The target is a bacterial haloacid dehalogenase: MAMFSEVKAIYFDLDDTLCGYWDAAKRALAETWEVVPVPGFTPEQLHEAWVEAFRIFADTLKTSHWYEIYLSQGSVTRTQLMREALLRLDIDDAHLAWQLSDEYGHRRAQYLSLFEGARELLDELKPNYVLGVITNGPADIQREELRDLGIEGVFDHFFIEGEMGEGKPEPRVMARATQAAGCAPHEILMVGNSYRHDIIPAMDAGWRTCWIRRDSDVPPTSRTGKVETRPEDGPVPDATIGHLDELRELLGIHTQLAP

The starting design is an 85-residue minibinder: GKEKIEKLAQYVIYLFILFAVISSDSGDNSEKMKKLEKEIKKAIKEIKKELKNDDYDEEDKEVLEELLDMAEFLLEIVEAKQKKR

Co-folded model of the target and the binder:
């Protein structure tokens, strides 16, 4: 009997679960530094300033006046982040910040793509499962990603931080998703790449859990260059996989490949 | 007091959201941007007035300084967009 044979609803994280967000972002940043000139500074200096600005932004966002703007208008706070990076280099130029942000955002959206096998898996699951997305991030950017990836129509439910006003790991997020699923918590599967934001809160909600880990899942702000690890004494997810295709066996479904 | 600072914060946040809404419209936005510019300038003036209030402690002044920085940043962006040819 398959590990997840009782599952009736599947919730997916979006960024770095279904699509290669950080790969797109890293490429977009590198190209942006090359194509929008900032006299007196190398791409490496710009990147370092951006990484430090991002770390501060991430640490302080939820307690700042920027959070309410971030929830609905991630493109605006993306510009503020570029401004903070420039200020670290003693450049006080709001227009340049906007040019960098616009270039970066356009390129990131252009390079964002689904991970191999993701679309095929979602199409196979759709007739038999309630499908949903639980994702953190700004409403404008998250909805744009879903549309551009061509997967918005696959899902029955959307739980987006920017639309809800709060995100994972807040318990209310999983509680809303549980109610929407229309089945028991133990019949709900969470598939996500974040132990802290996907796996732990799903376990706390009584859901089944599948942690997807890829060696490439390393943000540009990483101090270690290492993919997230589970604390030794932390709860163990029901499954850990490296590729979405592994989910089929766990669900007890079989792929029909055309010869 | 703190109620006034909170109202100014909500107003500055509103102006950013209004900017984003206006900017997402593919049509000619010049009249809406001019109105937005005027509202930002009003917010800046009001924040500067409150910064002259000796009754605020250092924490309150820091919040007002942050709001002023945010509003002045938005003004620069709006002014830059209106100078396009």

The site is mostly helical. The binder's helix 1 meets target Trp66, Glu68, Ile69, Gln73 and Val76, while its helix 3 runs from target His65 past Arg83 to Ala94, His95 and Trp98. All structures and binding outcomes here come from computation, and none has been measured. Below, residues belong to the binder unless marked as the target's.

Trial 1. Lys7, on helix 1, has no lasting contact with the target. What does Lys7→Ala do?

Result: It is predicted to be harmless but brings no gain, so the parent sequence, the best design so far, is unchanged. Alanine makes no lasting contact either.

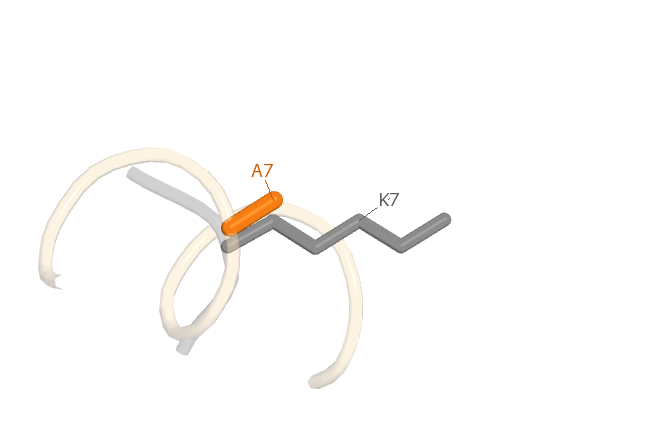
Lys7→Ala has no target residue near enough to draw; close-ups show old side chains in gray, new ones in orange and target residues in blue. Throughout, dashed lines are the polar contacts of just the one model drawn; a bond that most other predictions lack is treated as absent in the text.

Trial 2. Phe19 on helix 1 lacks a steady partner, whereas Phe73 on helix 3 lies against target Trp66, Thr79, Gln80, Arg83 and Ala94. How does Phe19→Leu/Phe73→Leu fare?

Result: It ranks about the same and is not kept. Leu19 grazes target Gln73, and Leu73 retains only target Trp66, Thr79 and Gln80. New backbone hydrogen bonds, from Phe16 to target Gln73 and Asp69 to target Arg83, may offset the reduced packing.

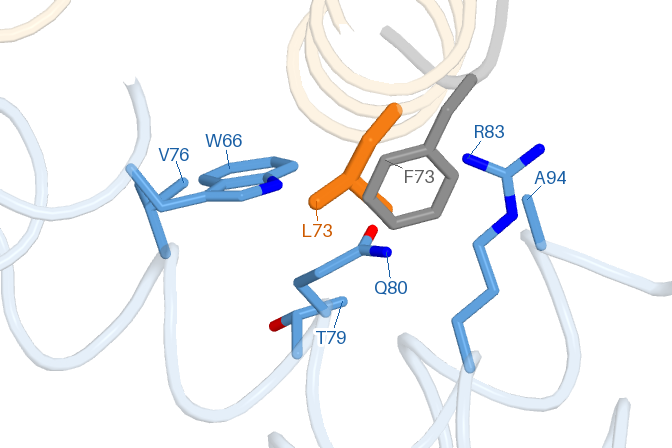
Phe73→Leu among target Trp66, Thr79, Gln80, Arg83 and Ala94.

Trial 3. Ala9 on helix 1 just brushes target His65. What follows from Ala9→Tyr?

Result: Predicted affinity is lower, and the parent sequence stands. Tyr9 rests on target His65 and hydrogen-bonds to target Glu68, while that histidine trades contact with Leu67 for Val63. The rearrangement may cost more than the new bond returns.

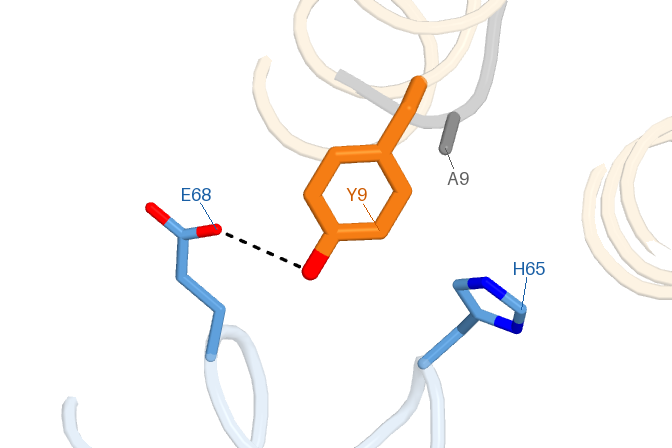
Ala9→Tyr beside target His65 and Glu68.

Trial 4. Ile13 on helix 1 contacts target Glu68 and Ile69. On helix 3, Asp69 forms a salt bridge with target Arg83, and Glu76 touches target Ala94 near the like-charged target Asp92. What is the effect of Ile13→Phe/Asp69→Glu/Glu76→Arg?

Result: The variant ranks far worse and is dropped. It cannot be placed reliably on the target, so its contacts are unknown. Crowding by the ring or a disturbed salt bridge is plausible, but no single substitution can be blamed.

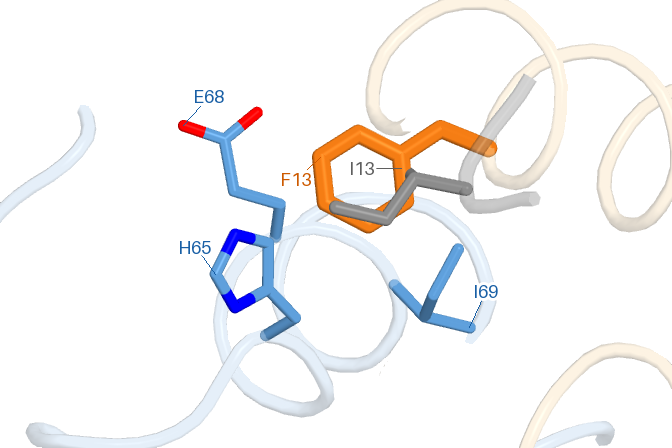
Ile13→Phe with target His65, Glu68 and Ile69.

Trial 5. Ile13→Leu/Phe19→Tyr/Asp69→Glu reshapes the side chain against target Glu68 and Ile69, adds a hydroxyl to an unengaged ring, and lengthens the partner of target Arg83. How does it rank?

Result: Far worse, with no dependable bound arrangement, and it is discarded. Like trial 4, it alters position 13 and includes Asp69→Glu, which casts suspicion on both without separating them.

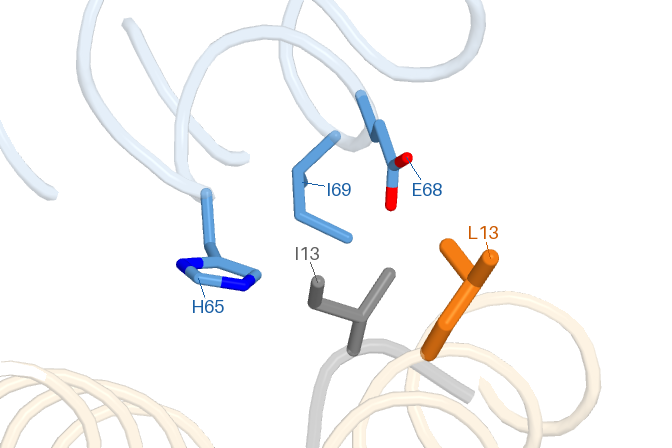
Ile13→Leu with target His65, Glu68 and Ile69.

Trial 6. Ala20 on helix 1 touches target Gln73, and Phe73 fills the patch between target Trp66 and Ala94. What does Ala20→Ile/Phe73→Leu bring?

Result: The pair is predicted to be harmful and is left behind. Ile20 still meets target Gln73 and Leu73 packs as in trial 2, but Ile13 loses target Ile69 and Phe16 loses target Trp66. Since Leu73 was tolerated in that earlier pairing, bulk at position 20 may be nudging helix 1 away.

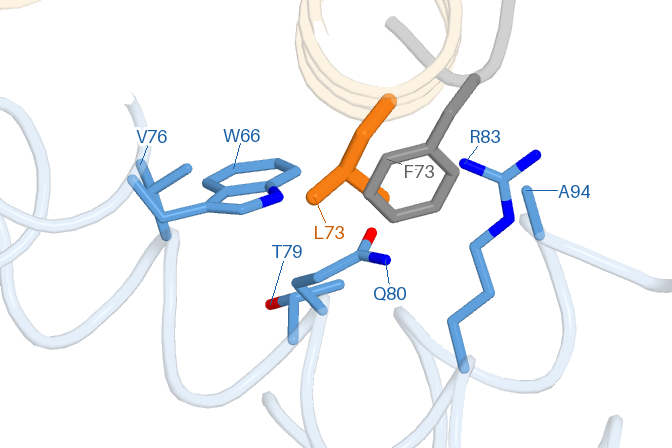
Phe73→Leu surrounded by target Trp66, Val76, Thr79, Gln80, Arg83 and Ala94.

Trial 7. On helix 1, Phe16 nestles against target Trp66, Ile69 and Val76, and Ile17 skims target Ser72. On helix 3, Lys81 just reaches target Trp98. What happens with Phe16→Arg/Ile17→Leu/Lys81→Asn?

Result: Predicted affinity is far lower, and the parent sequence stays. No reliable complex emerges. Putting charged arginine into a hydrophobic patch is the likeliest cause, though the other substitutions may contribute.

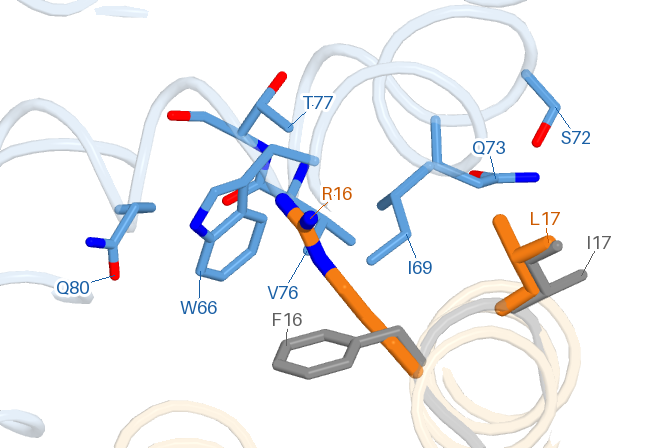
Phe16→Arg/Ile17→Leu laid onto the earlier design's pose, near target Trp66, Ile69, Ser72 and Val76.

Trial 8. Val63 on helix 3 makes glancing contact with target His65. How does Val63→Ser compare?

Result: It ranks better and becomes the parent sequence. Ser63 hydrogen-bonds to target His65, suggesting that a small hydroxyl group suits this polar ring. Gln10 also gains a hydrogen bond to target Glu68, and Glu66 meets target Ser64.

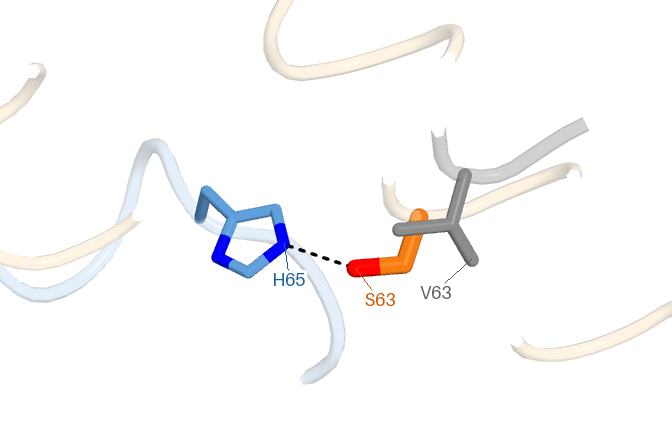
Val63→Ser next to target His65.

Trial 9. Ile13 sits against target Glu68 and Ile69, and Ile77 on helix 3 against target Trp98. What comes of Ile13→Ala/Ile77→Leu?

Result: The pair is predicted to be helpful and is carried forward. Ala13 keeps both partners and Leu77 contacts target Ala94. Lys81 settles onto target Trp98, while the Gln10 hydrogen bond disappears. A smaller residue 13 may let helix 1 seat more comfortably, but neither substitution is tested alone.

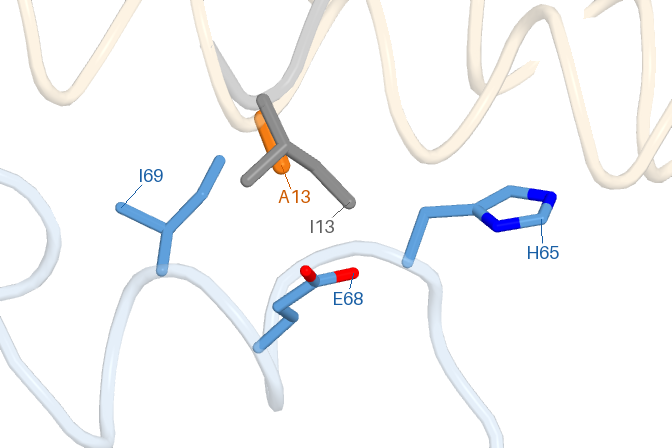
Ile13→Ala facing target His65, Glu68 and Ile69.

Trial 10. Ala20 contacts target Gln73, while Ala80 and Lys81, late in helix 3, contact target His95 and Trp98 respectively. Where does Ala20→Gly/Ala80→Ile/Lys81→Ala land?

Result: Predicted affinity is higher, and all three enter the parent sequence. Ile80 spans target Ala94, His95 and Trp98, and Ala81 stays on that tryptophan. Gly20 only grazes target Gln73 and Val76, while Ile17 gains target Glu68, Ile69 and Ser72. Broader hydrophobic cover and a closer helix 1 could both contribute.

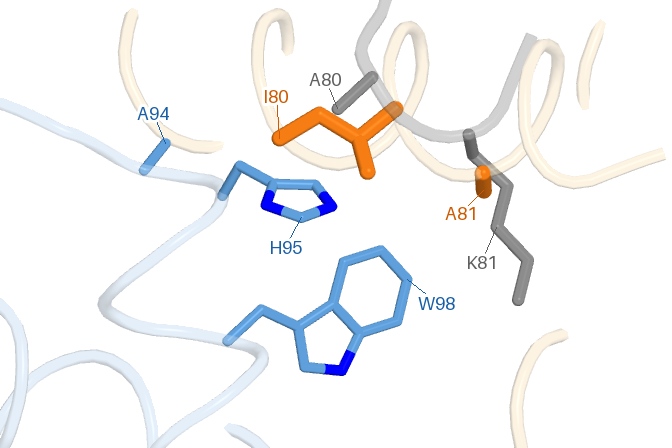
Ala80→Ile/Lys81→Ala with target Ala94, His95 and Trp98.

Trial 11. Ile40 on helix 2 and Arg85 at the chain's end have no steady target partners, and Glu76 touches target Ala94 near target Asp92. What does Ile40→Thr/Glu76→Asp/Arg85→Gln do?

Result: The ranking is essentially unchanged, and the set is not adopted. Thr40 and Gln85 remain unengaged. Asp76 keeps target Ala94 and avoids the like charge, so that repulsion may be minor.

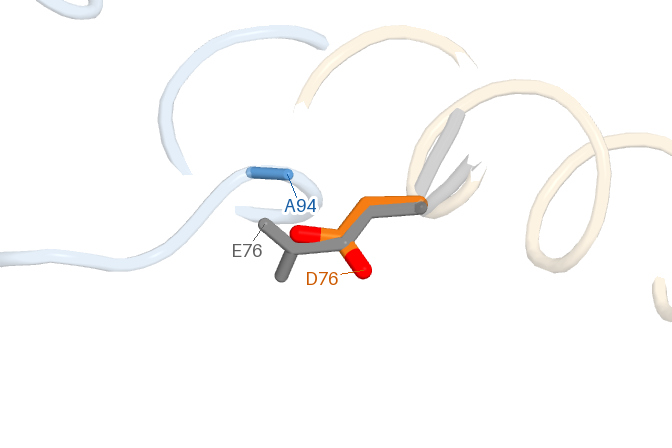
Glu76→Asp beside target Ala94.

Trial 12. How does Glu76→Asp fare alone, at the same spot by target Ala94 and Asp92?

Result: It is predicted to be harmless, without benefit, and Glu76 stays. The contact with target Ala94 again survives while the charges separate, supporting the idea that their proximity costs little.

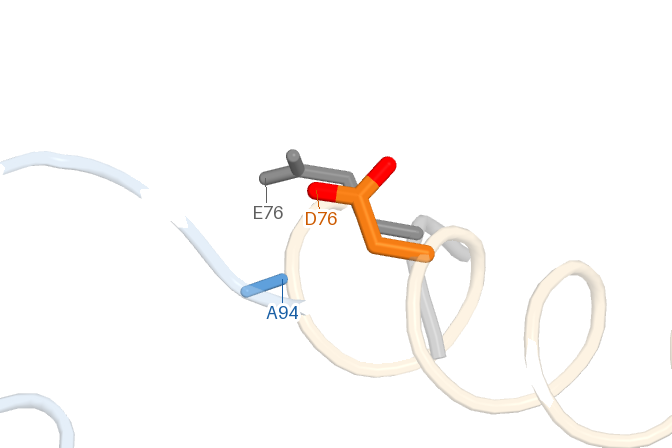
Glu76→Asp with target Ala94.

Trial 13. Val21 on helix 1 brushes target Gln73. On helix 3, Ser63 hydrogen-bonds to target His65, and Met70 lies across target His65 and Trp66. What is the outcome of Val21→Phe/Ser63→Ala/Met70→Leu?

Result: This combination ranks worse and is set aside. Phe21 only skims target Ser72 and Gln73, Ala63 has no lasting contact, and Leu70 holds just target Trp66. Glu66 also leaves target His65, so a loosened grip on that histidine probably explains the decline.

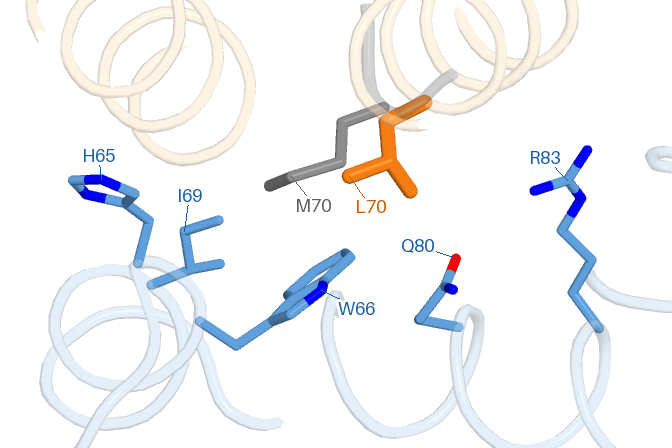
Met70→Leu near target His65, Trp66, Ile69, Gln80 and Arg83.

Trial 14. With Val21 lightly touching target Gln73, what does Val21→Lys change?

Result: Predicted affinity is about level, and the parent sequence is retained. Lys21 merely grazes target Ser72 and Gln73, consistent with an edge position where a charge can stay in solvent.

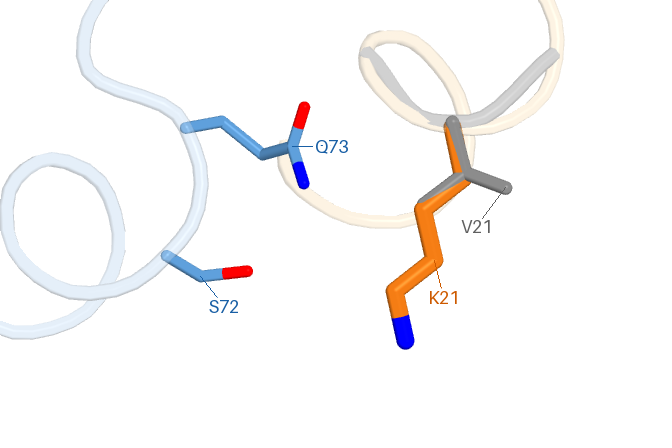
Val21→Lys beside target Ser72 and Gln73.

The best design carries Ile13→Ala/Ala20→Gly/Val63→Ser/Ile77→Leu/Ala80→Ile/Lys81→Ala and ranks far better than the start, with a confidently predicted interface: GKEKIEKLAQYVAYLFILFGVISSDSGDNSEKMKKLEKEIKKAIKEIKKELKNDDYDEEDKESLEELLDMAEFLLELVEIAQKKR

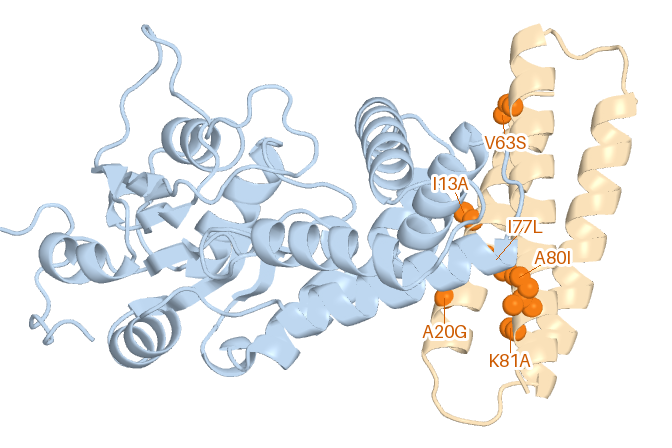
The final complex, with the target pale blue, the binder pale orange and side chains that differ from the start as orange spheres.

The predictions favor a largely hydrophobic face built from helices 1 and 3. On helix 1, that means aromatic Phe16 against target Trp66, Ile69 and Val76, aliphatic Ile17 beside it, and small residues at 13 and 20. On helix 3, they favor a small hydrogen-bonding residue at 63 for target His65, the only gain traced to a single substitution. Met70 on target His65 and Trp66, a hydrophobic residue at 73 and the Asp69 salt bridge to target Arg83 hold the middle, while nonpolar Leu77, Ile80 and Ala81 cover target Trp98 and its neighbors.

The predictions disfavor tyrosine at 9. On the less certain evidence of combined substitutions, they also disfavor phenylalanine or leucine at 13, arginine at 16, bulk at 20, glutamate at 69 and loss of the contacts with target His65. The changes tried at 7, 40 and 85, like lysine at 21 and aspartate at 76, make little predicted difference.